# Designing a minibinder for a VapC family toxin

The target is a type II toxin-antitoxin system VapC family toxin from a Candidatus Bathyarchaeota archaeon.

Target sequence: MERNEEIVVDASVVVKWFVEEEYSTEALKLRNDYVVRLIDVVAPALLPFEVLNALRYNPEFGEKDLKEVAEALMKYDLWLFPILGKLAERTIENALKYDITIYDSSYISLAEVEDKPLYTADEKLLMKLKGNFYAHHITEYKRKI

Starting binder: MSSKSSYKEFVKIDKKLMKLIFKAHEAESEEEAEEILEEIEEVIEELKEKVDEEELEDKIEDLELVVEVLLRRLFQ

Backbone model:
Amino acid sequence: MERNEEIVVDASVVVKWFVEEEYSTEALKLRNDYVVRLIDVVAPALLPFEVLNALRYNPEFGEKDLKEVAEALMKYDLWLFPILGKLAERTIENALKYDITIYDSSYISLAEVEDKPLYTADEKLLMKLKGNFYAHHITEYKRKI
Amino acid sequence: MSSKSSYKEFVKIDKKLMKLIFKAHEAESEEEAEEILEEIEEVIEELKEKVDEEELEDKIEDLELVVEVLLRRLFQ
Repeated sequence: MERNEEIVVDASVVVKWFVEEEYSTEALKLRNDYVVRLIDVVAPALLPFEVLNALRYNPEFGEKDLKEVAEALMKYDLWLFPILGKLAERTIENALKYDITIYDSSYISLAEVEDKPLYTADEKLLMKLKGNFYAHHITEYKRKI
Repeated sequence: MSSKSSYKEFVKIDKKLMKLIFKAHEAESEEEAEEILEEIEEVIEELKEKVDEEELEDKIEDLELVVEVLLRRLFQ
């Protein structure tokens, strides 16, 4: 059985699907591969909360806009993982190892547990991860289309 | 970066496109899929008319590639 490549993304990438920021072009290339079913996209179950919270503080996004983002996230139907079991253990370990929040740790920890790359636009996070094998800047993503 | 007015229009139309793409994946017949793809092409033409095509050239070209790939995957 042939399987698509699985890729982990964080909120810094997904937010750029809805708003023009630095690297939004690169983030949309990943989104475009996903919507034509060339890759699978996974994330911790925290992801929608982080996306909505980031956009909550964007003055361009009112109540109607935020509800539309929530609907779009549901339609994208990303594979969301609860922070339980092995993933929770790895998340705690990495948060302490890299001196990062539990929230940030969940993304790199999912990438490690699933043995798949994490793509992020969060440059502060990348500096704290100190060249972790799984962590990549969104500009390193190679389009499949 | 593109102007805020142009990019807001791009995002609005992009959202419409994504809804149609998800609908196309769920089409129950070749006829239904063809109708949805025609709608998608019309929405891409709307995008080109309403936004500055030079400012958003890369993103528009990428959406045209999405349509080409979608066509191949749904019918071949």

All structures and outcomes here are computed predictions, with no binding measurements behind them.

## Variant 1

Problem: In the starting binder, our first reference, M1 touches target E20, V66 meets target N32 and V36, and L70 grazes V36. What do M1→Q, V66→L and L70→Y do?

Solution: They are predicted to weaken binding. L66 adds target V35 and Y70 rests against V36, but Q1 has no steady partner. The larger side chains may fit this patch poorly.

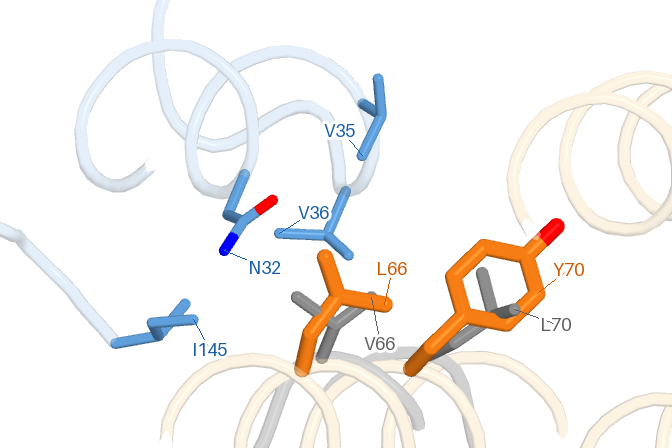
V66→L and L70→Y beside target N32, V35, V36 and I145, with old side chains gray, new ones orange and target residues blue. In every panel, a dashed line is a polar contact in that particular model; only those that persist from model to model count as bonds in the text.

## Variant 2

Problem: F22 contacts target V35, K75 and Y76, L63 brushes target R31 and N32, and V66 meets target N32 and V36. What follows from F22→I, L63→N and V66→A?

Solution: This better predicted binder becomes the reference. I22 keeps target K75 and Y76, N63 hydrogen-bonds to target N32, and A66 touches only N32. Pairing two amides and trimming bulk may both help.

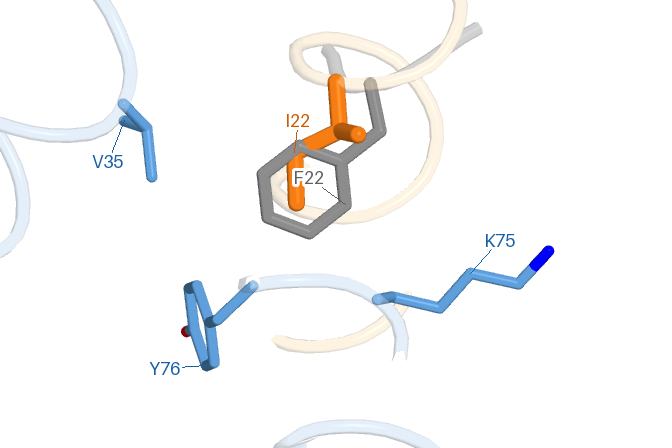
F22→I beside target V35, K75 and Y76.

## Variant 3

Problem: M1 touches target E20 and E21, I21 meets target V35, and R73 hydrogen-bonds to the target backbone at V36 and R37. How do M1→F, I21→V and R73→N fare?

Solution: Predicted binding is about unchanged, so the reference stays. F1 and V21 keep those partners, while N73 only grazes target V36, suggesting that arginine's bonds are dispensable.

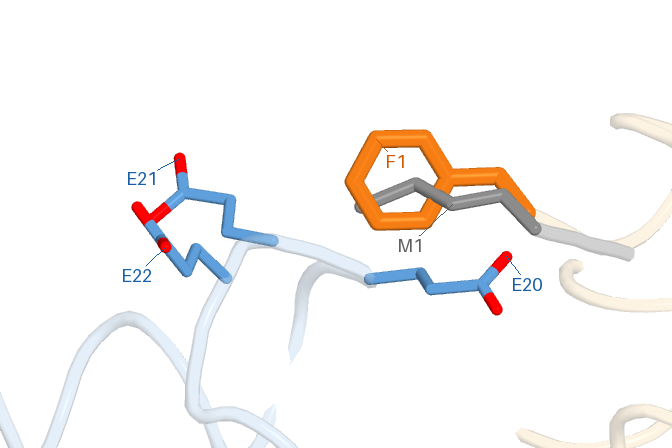
M1→F beside target E20, E21 and E22.

## Variant 4

Problem: I22 contacts target K75 and Y76, H25 bonds to target V35's backbone, and K59 lies along target S24, T25 and L28. What about I22→F, H25→N and K59→E?

Solution: The variant is a poorer predicted binder. F22 adds target V35 and N25 keeps the backbone bond, but E59 holds only target T25. Glutamate probably lacks lysine's reach.

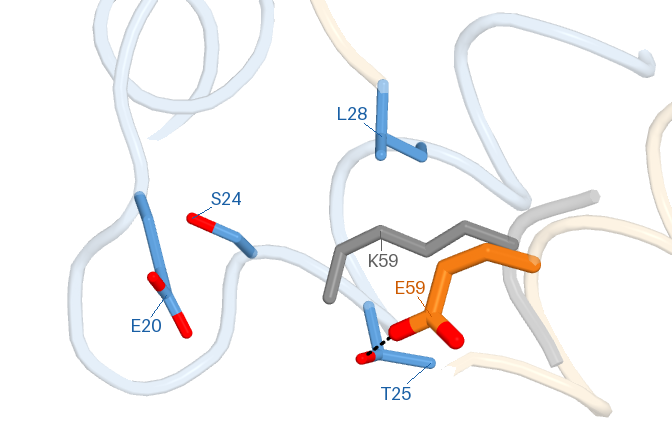
K59→E beside target E20, S24, T25 and L28.

## Variant 5

Problem: Y7 touches target V19 and E20, K59 hydrogen-bonds to target T25, and A66 meets target N32. What happens with Y7→K, K59→L and A66→W?

Solution: These mutations are predicted to weaken binding greatly. The binder cannot be placed reliably, so no contacts are available to explain why.

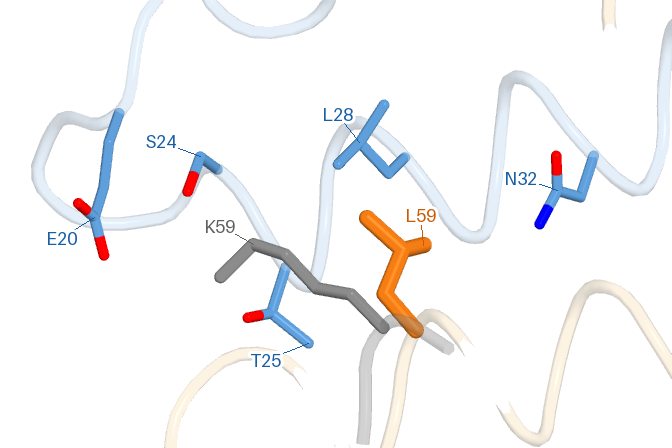
K59→L, overlaid on the reference pose, beside target E20, S24, T25, L28 and N32.

## Variant 6

Problem: D14 forms a salt bridge with target R31, I22 contacts target K75 and Y76, and L70 grazes target V36. What do D14→E, I22→L and L70→V change?

Solution: The result is a much poorer predicted binder. E14 keeps the bridge, L22 adds target V35, and V70 meets V36. Binder F10 loses target L28, hinting at a shifted fit, but the contacts hardly explain so large a drop.

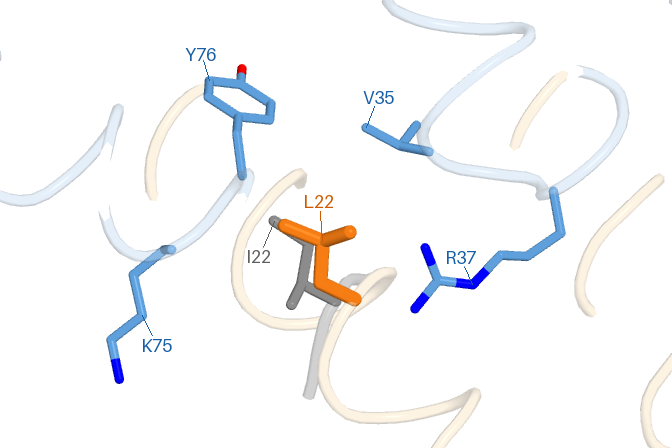
I22→L beside target V35, R37, K75 and Y76.

## Variant 7

Problem: I22 meets target K75 and Y76, K59 spans target S24, T25 and L28, and A66 touches target N32. How do I22→F, K59→Q and A66→V compare?

Solution: Predicted binding weakens sharply. F22 keeps its partners and V66 adds target V36, but Q59 retains only T25, and binder K4 loses its salt bridge to target E60. Lost lysine contacts may contribute.

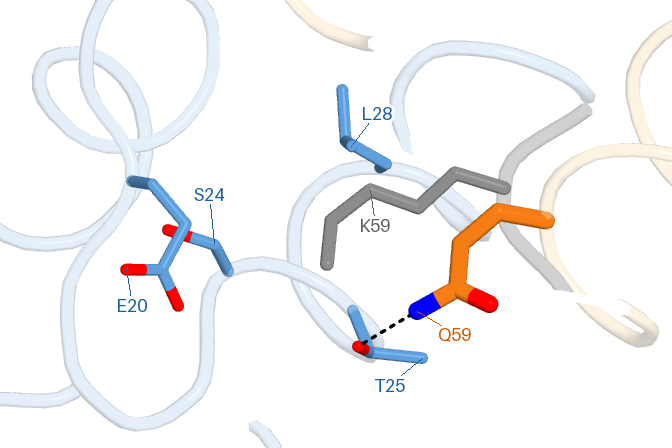
K59→Q beside target E20, S24, T25 and L28.

## Variant 8

Problem: Y7 touches target V19 and E20, H25 bonds to target V35's backbone, and V69 contacts target V36, L38 and I145. What comes of Y7→H, H25→Y and V69→A?

Solution: Binding is predicted to weaken. H7 loses target V19, Y25 bonds to target V36's backbone instead, and A69 keeps only V36. Reduced hydrophobic contact is a plausible cause.

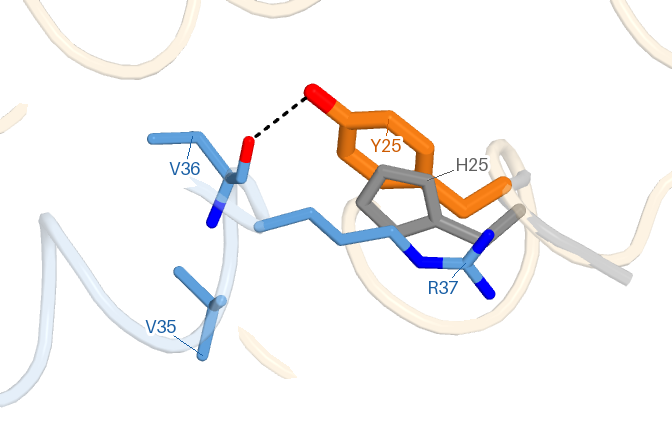
H25→Y beside target V35, V36 and R37.

## Variant 9

Problem: I21 meets target V35, L70 brushes target V36, and R73 bonds to the target backbone. What is the effect of I21→V, L70→I and R73→L?

Solution: This is a far poorer predicted binder. V21 keeps target V35, I70 settles against V36, and L73 loses the bonds. Variant 3 tolerates V21 and that loss, so suspicion falls on I70 or on leucine itself at 73.

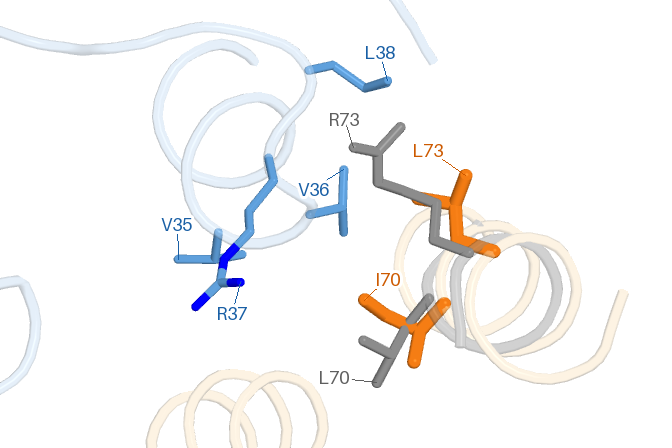
R73→L and L70→I beside target V35, V36, R37 and L38.

## Variant 10

Problem: V11 grazes target F18, H25 bonds to target V35's backbone, and D58 has no steady partner. How do V11→L, H25→N and D58→E fare?

Solution: They are predicted to strengthen binding, and this variant becomes the reference. L11 rests against target F18, N25 keeps the backbone bond, and E58 touches target T25 and forms a salt bridge with K29. An extra carbon at 11 and 58 probably brings suitable partners within reach, though neither mutation is tested alone.

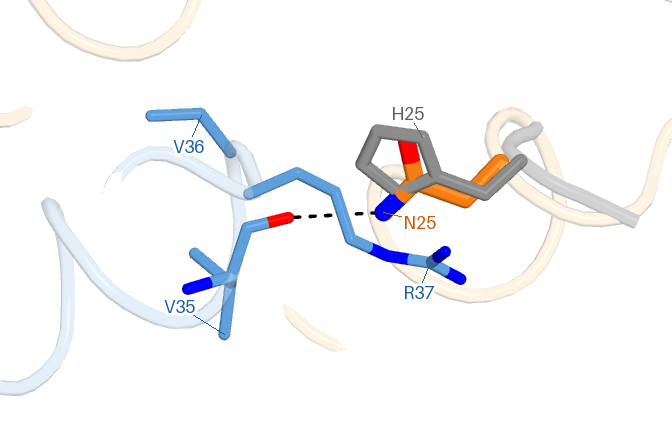
H25→N beside target V35, V36 and R37.

## Variant 11

Problem: I22 contacts target K75 and Y76, L70 grazes target V36, and R73 bonds to that valine's backbone. What follows from I22→V, L70→H and R73→Y?

Solution: A poorer predicted binder results. H70 meets target V36, but Y73 only brushes it, and V22 scarcely reaches target K75. Valine may be too short here.

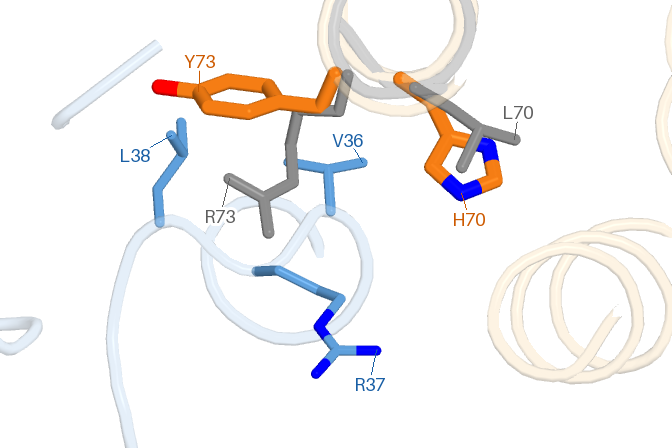
R73→Y and L70→H beside target V36, R37 and L38.

## Variant 12

Problem: Binder S5 and E30 lack steady target contacts, while D62 engages target K29, N32 and R143. What do S5→E, E30→R and D62→S do?

Solution: Predicted binding holds roughly level, and the reference stays. E5 and R30 find no target partner. S62 loses the salt bridge to target R143 but still hydrogen-bonds to N32, which may suffice.

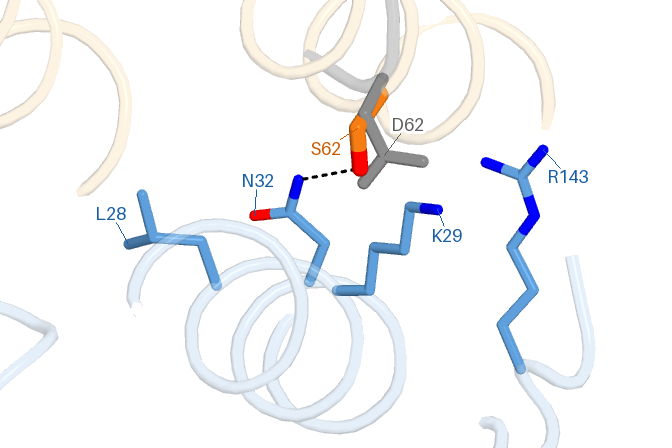
D62→S beside target L28, K29, N32 and R143.

## Variant 13

Problem: N25 bonds to target V35's backbone, K59 spans target S24, T25 and L28, and V69 meets target V36 and I145. What about N25→I, K59→Y and V69→F?

Solution: They are predicted to weaken binding severely. I25 and Y59 lose their hydrogen bonds, F69 trades target I145 for L38, and binder I22 leaves target K75 and Y76. Lost polar anchors and added bulk may unseat the helices.

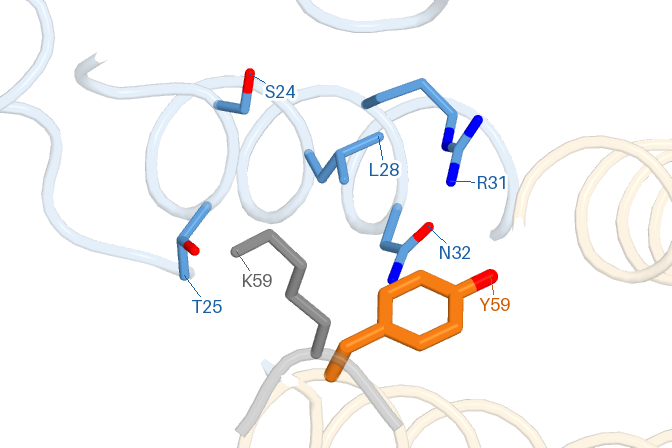
K59→Y beside target S24, T25, L28, R31 and N32.

## Variant 14

Problem: Binder S6 and L71 have no steady target partners, while D62 engages target K29, N32 and R143. What happens with S6→N, D62→S and L71→H?

Solution: Predicted binding is essentially unchanged, leaving the reference in place. N6 and H71 stay off the interface, and S62 bonds to target N32. The bridge to R143 again looks optional.

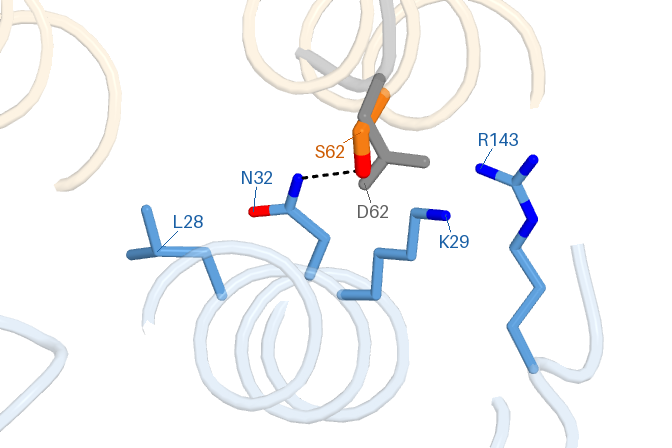
D62→S near target L28, K29, N32 and R143.

## Variant 15

Problem: A66 touches target N32, V69 meets target V36 and I145, and R73 contacts target V36 and R37. How do A66→H, V69→W and R73→E compare?

Solution: This is a comparable predicted binder, so the reference stands. H66 spreads across more of the target and hydrogen-bonds to its D33, W69 adds target L38, and E73 loses contact. Gains and losses may cancel.

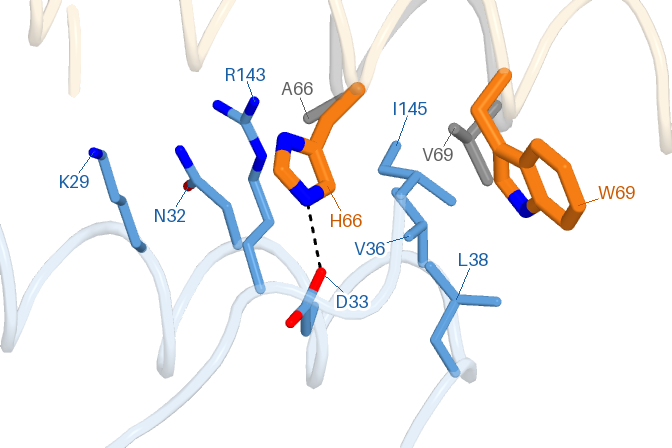
A66→H and V69→W beside target K29, N32, D33, V36, L38, R143 and I145.

## Variant 16

Problem: E58 pairs with target K29, K59 spans target S24, T25 and L28, and L65 touches target I145. What comes of E58→M, K59→D and L65→K?

Solution: Binding is predicted to weaken. K65 keeps target I145, but M58 loses contact and D59 holds only target T25. The missing salt bridge and shorter reach probably both matter.

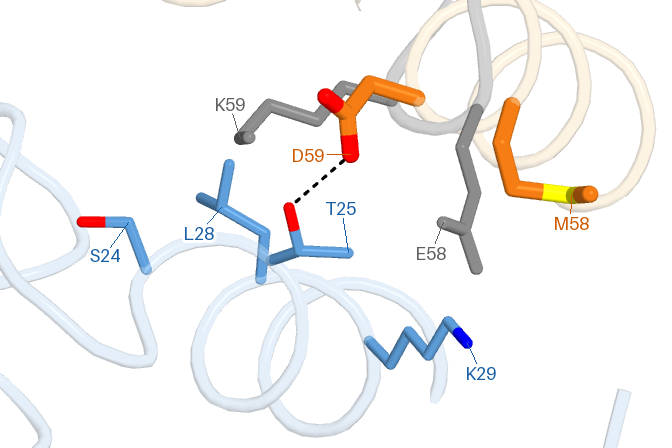
K59→D and E58→M beside target S24, T25, L28 and K29.

## What the predictions favor

The best predicted binder is variant 10, which carries V11→L, F22→I, H25→N, D58→E, L63→N and V66→A.

Final binder: MSSKSSYKEFLKIDKKLMKLIIKANEAESEEEAEEILEEIEEVIEELKEKVDEEELEEKIEDNELAVEVLLRRLFQ

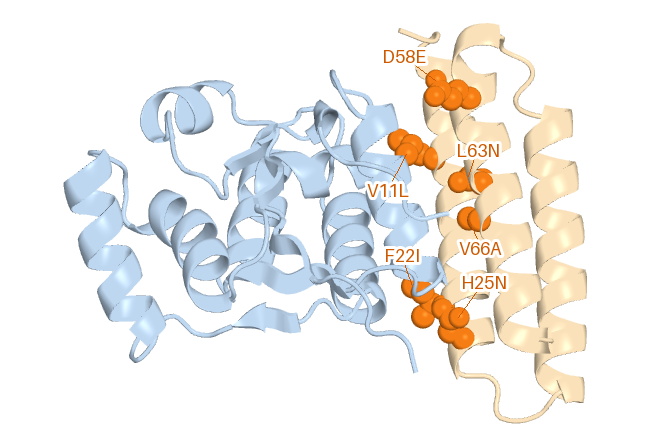
The final complex, with the target pale blue, the binder pale orange and mutated side chains as orange spheres.

Because mutations come in groups, preferences at single positions are inferences. On the binder's first helix, the predictions favor aliphatic side chains of suitable length: L11 against target F18, and I22 against target K75 and Y76. Binder M18 and I21 cover target V35, while N25 hydrogen-bonds to its backbone. Binder D14 and K15 meet opposite charges at target R31 and E68.

On the third helix, they favor a long acid at 58 for target K29, lysine at 59 along target S24, T25 and L28, an amide at 63 for target N32, and a hydrophobic residue at 69 for target V36 and I145. Alanine suits 66, although histidine is tolerated in one combination. The binder's D62 salt bridge and R73 hydrogen bonds appear less important.

The predictions argue against replacing binder Y7, I22, K59 or L70, since every variant that does so is a poorer predicted binder, even when it gains new contacts.